The target was an AbiEii/AbiGii toxin family nucleotidyl transferase from Alphaproteobacteria: MIPSQNIVEWSQTAPWAEQRQVEQDLIISRALVETFGDPLLASELRFRGGTALNKLHFPEPLRHSEDIDLVRTSAGAIGPILDRLRELLEPFLGPARFEQSKVAPKIRFLVPAEDGGEHPIRLKLEINTRERTAYDPVVMAPFAVENPWFSGASTIPTFSNDAGGALGEDARCESEIGD

The starting design was a 71-residue minibinder: NKEEAIRRMIRNLERLIRLLARILKRLRRSASDYKDDPEEYRRKIKQLKQVLEAAEEQLRQFEELLRELEQ

The predicted pose of the binder on its target:
């Protein structure tokens, strides 16, 4: 459980209206550093979706997000990937719950909130296995977290928003970015 | 506007570089906190240096792109 003073400090970086959203944002940020700091996961996974746009490309996130959307880039059993994620994330998120899927296996965490409320903070990591061969250029995005609870950094492999193949498919996302 | 997007990326990278430098400086001051796990300390230092070097290289690349557009 993250001390309240550390969540309040994080609100300077992620100024969401509700403290639970700030707490969740910090949890996601640490999960990204821990995941992509691991050599196996960094080689096998790519970070994409709305959360990737907000965390990597804008200093002020446009939308609060609860999910980490990942793409598996190689063939083979997903078990070792899931096992490594559990190993890295359970120490600070608690027990993982796996949801099997041939297309997009999911890992869910229910994290007790600092405020002690009945409703936990939810985090979902989803790994899309259908897009194992990336068709967009990969960008290694530097990412850092500075907080008394956790400080660290990693380079996060992601897909460029300026890559040609996907620009026309998400008009809502483009309008929300403001470019 | 491509020029505005590049300038935004430059500002973002400059901010990130200052943040990384601050984290690295703090970590170096905290070496005694890792006396029971010196391999973890070395790993954290190495990782921060690698991320900082990556951010600095990307900044140089965007600065060159901006110069090319302004010609």
């Amino acid at each position: 459980m993250i001390p309240s003073q550390n969540i309040v400090e994080w609100s300077q970086t992620a100024p969401w209206a509700e403290q639970r959203q700030v707490e969740q944002d910090l949890i996601i940020s640490r999960a990204l550093v821990e995941t992509f700091g691991d050599p196996l996961l960094a080689s096998e996974l790519r970070f994409r979706g709305g959360t990737a746009l907000n965390k990597l490309h804008f200093p002020e996130p446009l939308r609060h997000s609860e999910d980490i959307d990942l793409v598996r880039t190689s063939a083979g059993a997903i078990g070792p990937i899931l096992d490594r994620l559990r190993e890295l994330l359970e120490p600070f998120l608690g027990p993982a719950r796996f949801e099997q899927s041939k297309v997009a296996p999911k890992i869910r965490f229910l994290v007790p909130a600092e405020d002690g409320g009945e409703h936990p903070i939810r985090l979902k990591l989803e790994i899309n296995t259908r897009e194992r061969t990336a068709y967009d250029p990969v960008v290694m995005a530097p990412f850092a977290v500075e907080n008394p609870w956790f400080s660290g950094a990693s380079t996060i492999p992601t897909f460029s928003n300026d890559a040609g193949g996907a620009l026309g498919e998400d008009a809502r996302c483009e309008s929300e970015i403001g470019d | 506007n491509k020029e505005e997007a590049i300038r935004r990326m430059i500002r973002n990278l400059e901010r990130l570089i200052r943040l990384l430098a601050r984290i690295l400086k703090r970590l170096r001051r905290s070496a005694s906190d890792y006396k029971d796990d010196p391999e973890e300390y070395r790993r954290k230092i190495k990782q921060l240096k690698q991320v900082l070097e990556a951010a600095e290289e990307q900044l140089r690349q965007f600065e060159e792109l901006l110069r090319e557009l302004e010609q």

The site centered on two target strand segments, Met140 to Glu146 and Ser151 to Thr155, near loop residues Ala163, Ala166 and Leu167. The binder's first helix laid Leu16, Leu19, Leu20 and Ile23 across target Pro142, Ala144 and Glu146, with Arg22 and Arg26 forming salt bridges to that glutamate. Its second helix gathered Val51, Ala55 and Gln58 around target Pro142.

All structures and binding effects here were computed estimates that only experiments could confirm. Each variant was compared with the parent sequence, the best design up to that point. Residues are the binder's unless marked as the target's.

## Variant 1: positions 23 and 47

Were the binder to take on isoleucine 23 to leucine and glutamine 47 to threonine, the predicted result would be improved binding. Leu23 rested against target Glu146, as isoleucine had, while the shorter Thr47 gave up a hydrogen bond to the backbone of target Ala153. Elsewhere, Met9 gained target His57 and Leu19 lost target Ala144. These contacts did not clearly explain the gain. Both swaps entered the parent sequence.

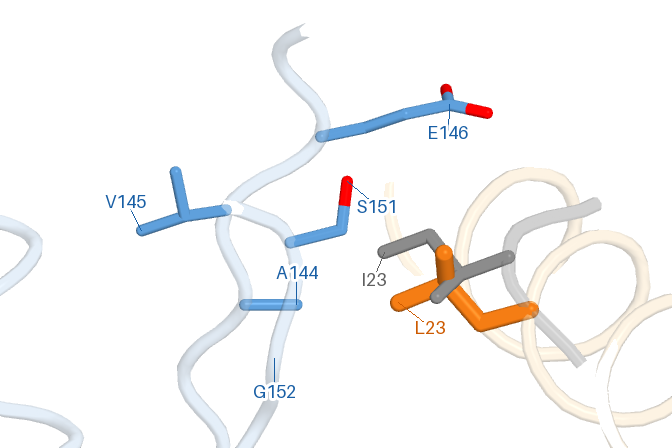
Isoleucine 23 to leucine near target Ala144 and Glu146, with the old side chain gray, the new one orange and target residues blue. In every panel, a dashed line is a polar contact in that particular model; the discussion ignores those that don't recur across predictions.

## Variant 2: positions 9 and 19

Methionine 9 to glycine with leucine 19 to arginine seemed highly unfavorable to predicted binding. Met9 had touched target His57 and Leu19 target Glu146, but now no reliable complex emerged. Glycine may have weakened the first helix, and arginine's charge brought no evident rescue near the glutamate.

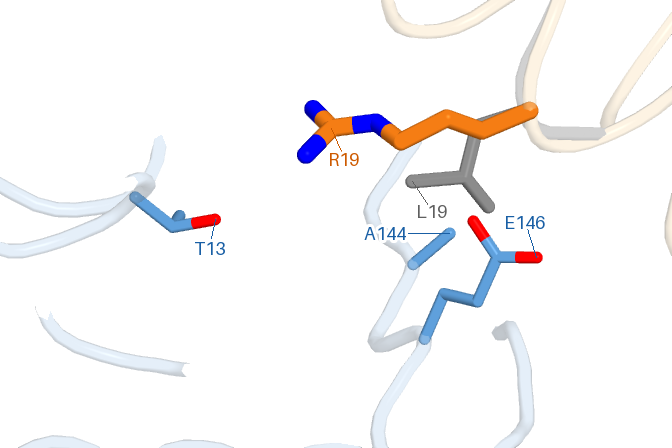
Leucine 19 to arginine, overlaid on the parent's pose, near target Ala144 and Glu146.

## Variant 3: positions 13 and 19

The bottom line on leucine 13 to phenylalanine with leucine 19 to asparagine was much poorer predicted binding. The binder could not be placed with confidence. Leu13 had only grazed target Pro142, whereas Leu19 had leaned on target Glu146, so losing nonpolar surface at 19 was a plausible cause.

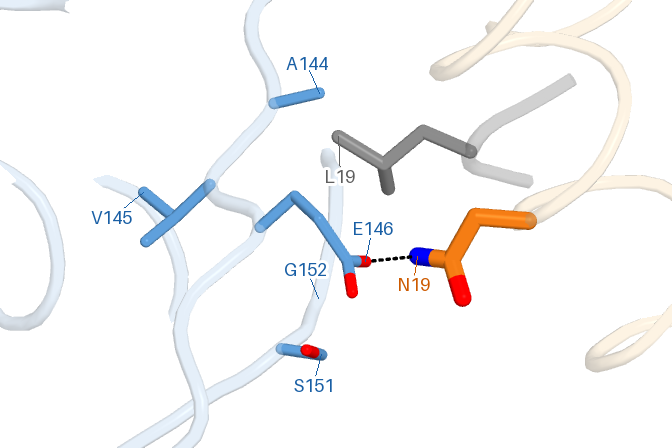
Leucine 19 to asparagine near target Ala144 and Glu146.

## Variant 4: positions 48 and 58

Swapping leucine 48 to aspartate and glutamine 58 to valine seemed to hurt modelled binding badly. The shorter Val58 scarcely reached target Pro142, and Val51 lost target Thr155. Asp48 only brushed target Ala153, as leucine had, but its charge may have unsettled the second helix.

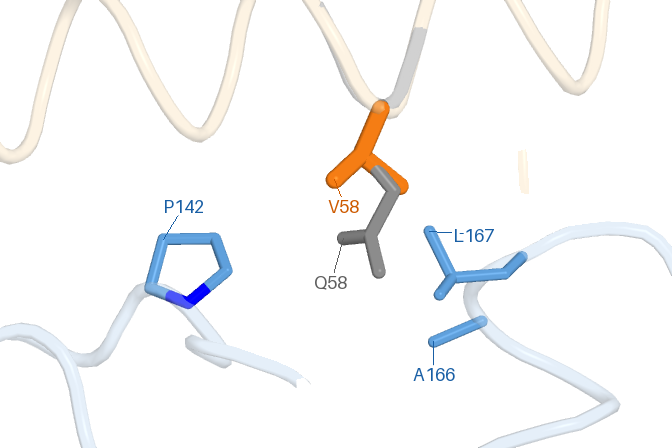
Glutamine 58 to valine near target Pro142 and Leu167, with the old binder overlaid on the new pose.

## Variant 5: positions 13, 23, 26 and 54

For leucine 13 to lysine, leucine 23 to isoleucine, arginine 26 to leucine and alanine 54 to methionine, the prediction was weaker binding. Met54 added packing against target Met140, Pro142 and Thr155, while positions 13 and 23 kept their contacts. However, the binder shifted, and uncharged Leu26 could not keep the salt bridge to target Glu146, which may have outweighed the added packing.

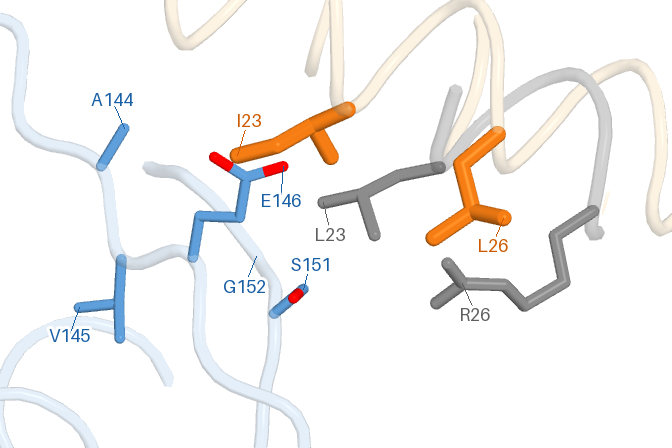
Leucine 23 to isoleucine and arginine 26 to leucine near target Glu146.

## Variant 6: positions 8, 9, 23 and 54

With arginine 8 to glutamine, methionine 9 to arginine, leucine 23 to methionine and alanine 54 to valine, the computed binding outlook was positive. Leu23 had rested only on target Glu146, but the longer, flexible Met23 also reached target Ala144, Ser151 and Gly152. Val54 turned glancing contacts into packing on target Pro142 and Thr155. Position 9 traded target His57 for Ala166, and position 8 lost a faint touch on target Phe58. Fuller coverage of the strands probably helped, though no swap was isolated. All four joined the parent sequence.

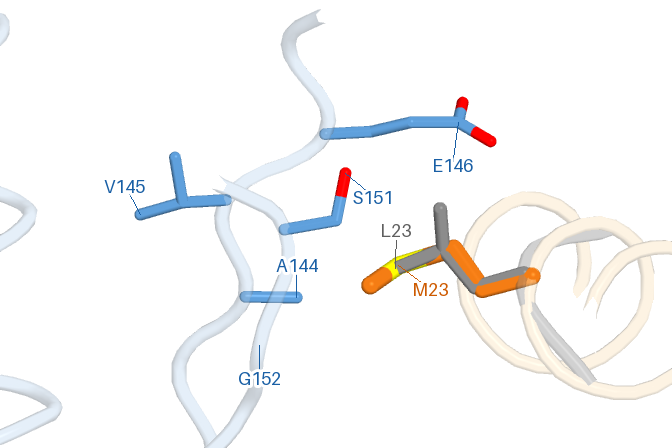
Leucine 23 to methionine near target Ala144, Glu146, Ser151 and Gly152, with the old binder overlaid on the new pose.

## Variant 7: positions 23 and 58

Were methionine 23 to valine and glutamine 58 to tyrosine adopted, a large loss of binding would be expected. The binder moved, and short Val23 retained only target Glu146. Tyr58 preserved glutamine's packing on target Pro142 and its hydrogen bond to the backbone of target Met140, making position 23 the likelier cause.

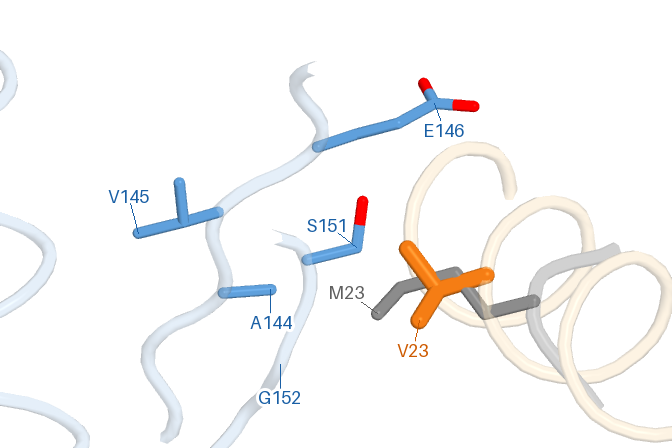
Methionine 23 to valine near target Ala144, Glu146, Ser151 and Gly152.

## Variant 8: positions 23 and 26

In the parent sequence, methionine 23 to glutamate with arginine 26 to valine appeared very unfavorable to computed binding. No dependable pose was found. The swaps put a negative charge where methionine had met target Glu146 and removed that glutamate's salt-bridge partner, so repulsion was plausible.

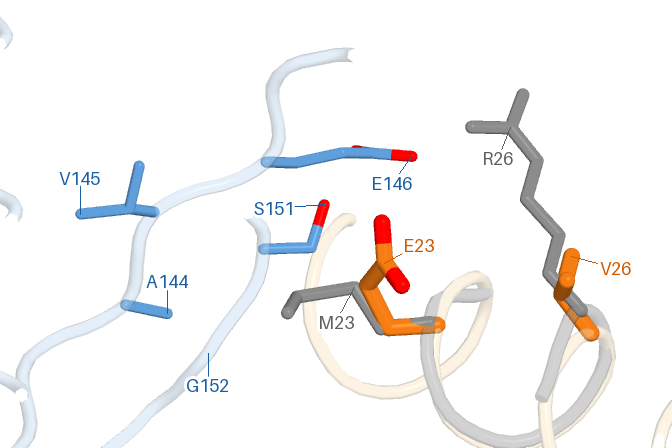
Methionine 23 to glutamate and arginine 26 to valine near target Glu146.

## Variant 9: positions 2 and 35

Lysine 2 to arginine with lysine 35 to arginine left predicted binding essentially unaffected. Neither lysine had held the target, and both swaps conserved charge. Arg2 merely skimmed target Ala166, while loop residue Arg35 stayed clear.

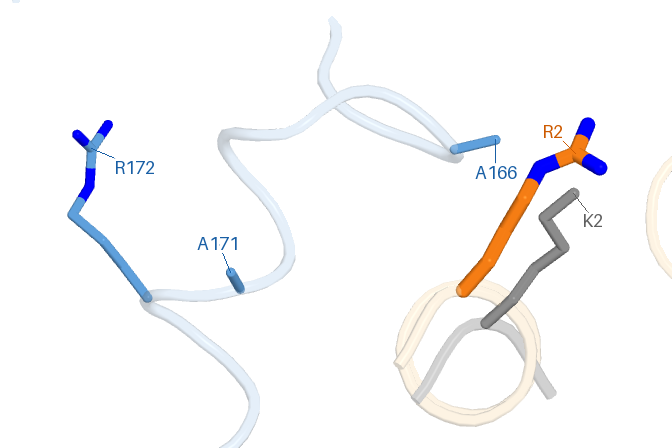
Lysine 2 to arginine near target Ala166, Ala171 and Arg172.

## Variant 10: positions 36 and 54

Changing aspartate 36 to histidine and valine 54 to isoleucine seemed to do little to modelled binding. Loop position 36 remained outside the interface. Ile54 covered target Pro142 and Thr155 as valine had, suggesting that either branched, nonpolar side chain fitted.

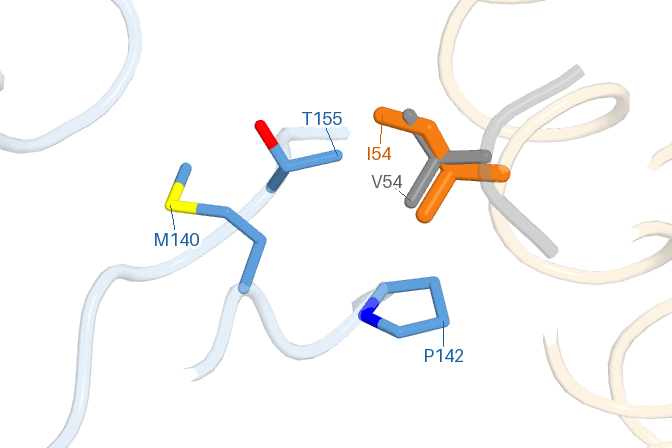
Valine 54 to isoleucine near target Met140, Pro142 and Thr155.

## Variant 11: positions 51 and 57

For valine 51 to threonine and glutamate 57 to arginine, the prediction was roughly unchanged binding. Threonine, shaped much like valine, kept target Pro142, Ala153 and Thr155 and lost only Ser154. Position 57 had no lasting contact with either charge.

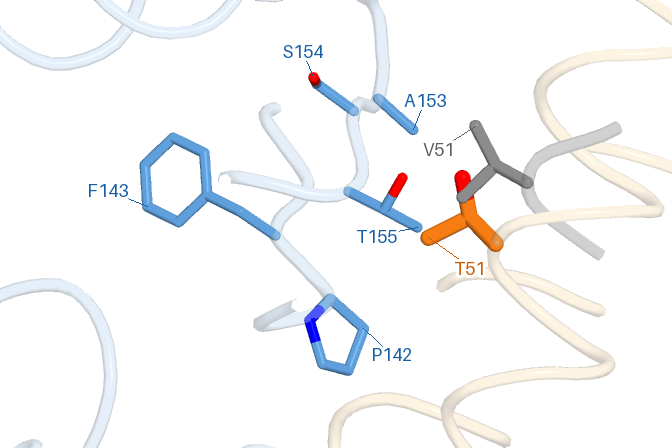
Valine 51 to threonine near target Pro142, Ala153, Ser154 and Thr155.

## Variant 12: positions 48 and 58

With leucine 48 to alanine and glutamine 58 to leucine, the predicted binding outlook was negative. Leu58 still lay against target Pro142 but could not hydrogen-bond to target Met140, and Ala48 lost a light touch on target Ala153. The binder shifted and Met23 left target Glu146, suggesting that one or both original residues helped seat the helices.

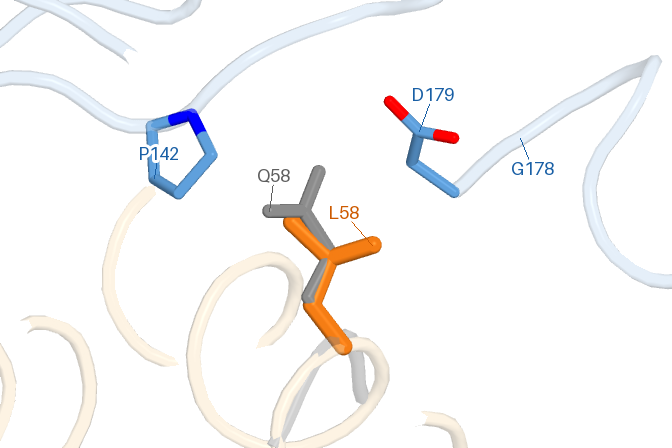
Glutamine 58 to leucine near target Pro142, with the old binder overlaid on the new pose.

## Variant 13: positions 9, 16, 44 and 48

Were the binder given arginine 9 to glutamate, leucine 16 to glutamate, lysine 44 to tyrosine and leucine 48 to glutamine, predicted binding would fall sharply. No trustworthy complex formed. Arg9 had touched target Ala166 and Leu16 target Pro142, while the other two had little or no contact. A charge against proline's nonpolar ring was one likely cost.

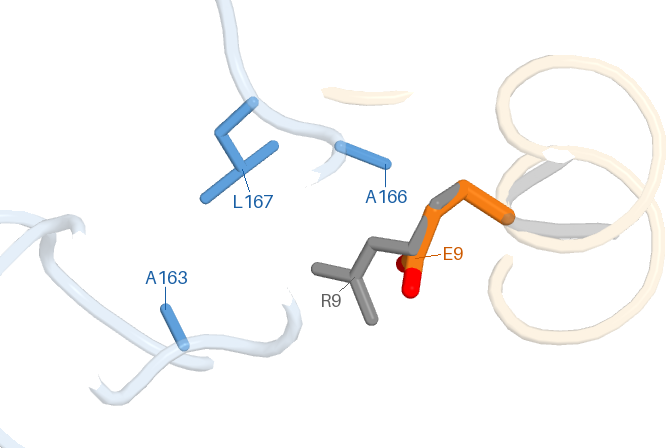
Arginine 9 to glutamate, overlaid on the parent's pose, near target Ala166 and Leu167.

## Variant 14: positions 5 and 9

Alanine 5 to arginine with arginine 9 to methionine seemed inconsequential for computed binding. Position 5 exchanged a slight contact with target Ala166 for one with Glu169, and position 9 returned from target Ala166 to His57. Either long side chain at 9 apparently found a partner.

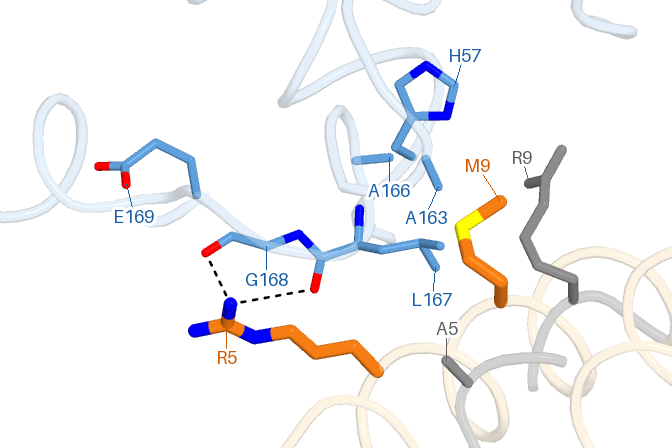
Alanine 5 to arginine and arginine 9 to methionine near target His57, Ala166 and Glu169.

## Variant 15: positions 9, 16, 23 and 44

The verdict on arginine 9 to glutamine, leucine 16 to isoleucine, methionine 23 to arginine and lysine 44 to isoleucine was far poorer predicted binding. The binder's placement became uncertain. Arginine may have fitted badly where methionine spanned both target strands, or isoleucine's branching may have disturbed packing on target Pro142, but neither was tested alone.

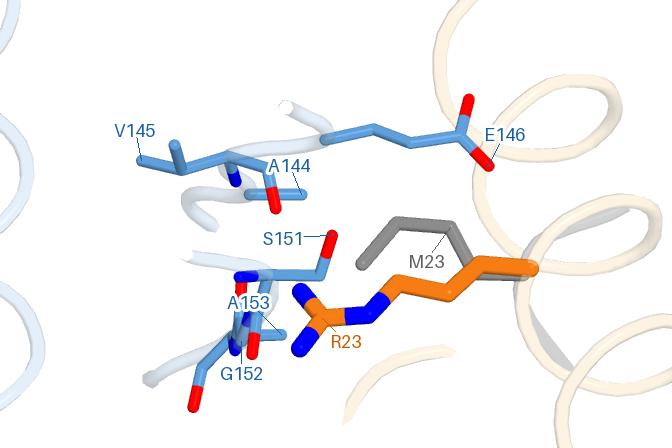
Methionine 23 to arginine, overlaid on the parent's pose, near target Ala144, Glu146 and Gly152.

## Variant 16: positions 51 and 62

Swapping valine 51 to isoleucine and phenylalanine 62 to histidine seemed to hurt predicted binding greatly. Ile51 kept all of valine's partners, but His62 lost phenylalanine's packing on target Ala166 and Leu167. That nonpolar patch probably suited the more hydrophobic ring, although crowding at 51 remained possible.

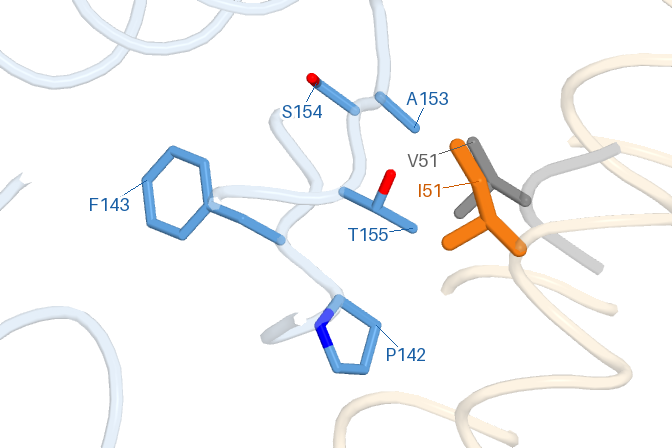
Valine 51 to isoleucine near target Pro142, Ala153, Ser154 and Thr155.

## Variant 17: positions 13 and 20

For leucine 13 to alanine and leucine 20 to isoleucine, computed binding was about level with the parent sequence. Ile20 still covered target Ala144, and Ala13 gave up only a marginal contact with target Pro142. Gln58 lost its hydrogen bond to target Met140, suggesting that the bond itself was dispensable.

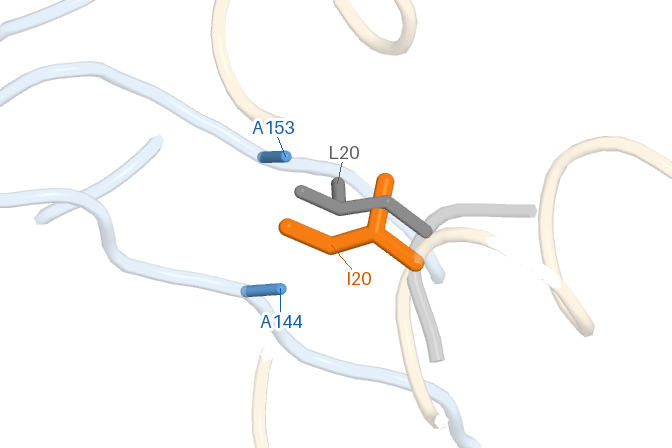
Leucine 20 to isoleucine near target Ala144 and Ala153.

## Variant 18: positions 20 and 58

With leucine 20 to lysine and glutamine 58 to arginine, the modelled binding outlook was strongly negative. No convincing pose remained. Both swaps put charge where neutral side chains had covered target Ala144 and Pro142, and burying it was probably costly.

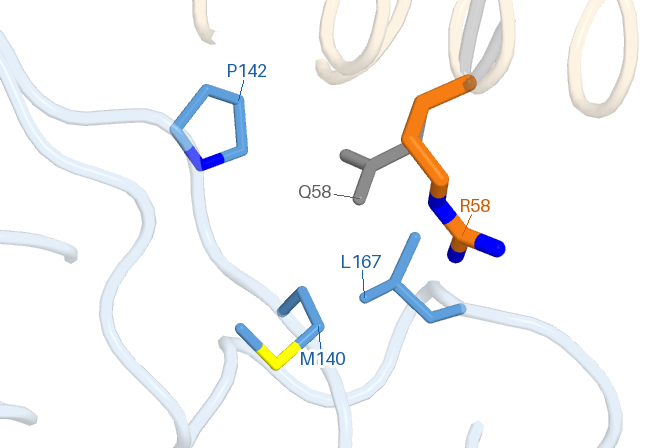
Glutamine 58 to arginine, overlaid on the parent's pose, near target Met140, Pro142 and Leu167.

## What the predictions favored

The best design was variant 6, which carried Gln8, Arg9, Met23, Thr47 and Val54 and had a confidently modelled interface: NKEEAIRQRIRNLERLIRLLARMLKRLRRSASDYKDDPEEYRRKIKTLKQVLEVAEEQLRQFEELLRELEQ

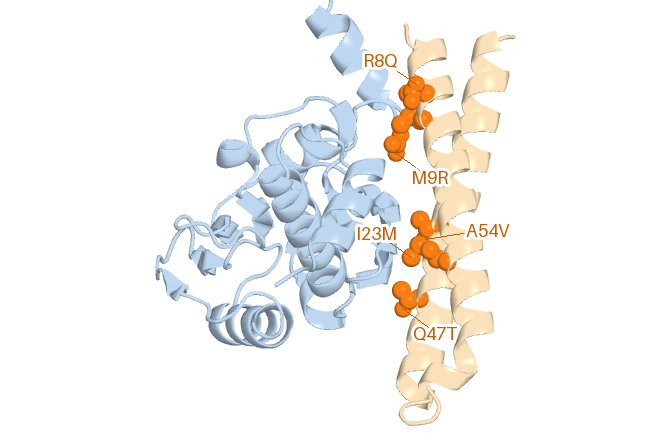
The final complex, with the target pale blue, the binder pale orange and side chains that differ from the start as orange spheres.

The predictions favored nonpolar coverage of the target's strands. Leu16, Val51, Val54 and Ala55 surrounded target Pro142, Leu20 covered target Ala144, and flexible Met23 spanned both strands. Target Glu146 was best served by packing from Leu19 and Met23 plus a salt bridge from Arg26, and target Ala166 and Leu167 by the ring of Phe62. Every variant replacing Gln58 fared worse, although its hydrogen bond seemed optional.

Isoleucine at 20 or 54, threonine at 51 and methionine at 9 were tolerated. The predictions argued against charge at 16, 20 or 23, a short side chain at 23, polar residues at 19 or 62, and losing Arg26 or Leu48. Because every variant combined swaps, these preferences remained inferences.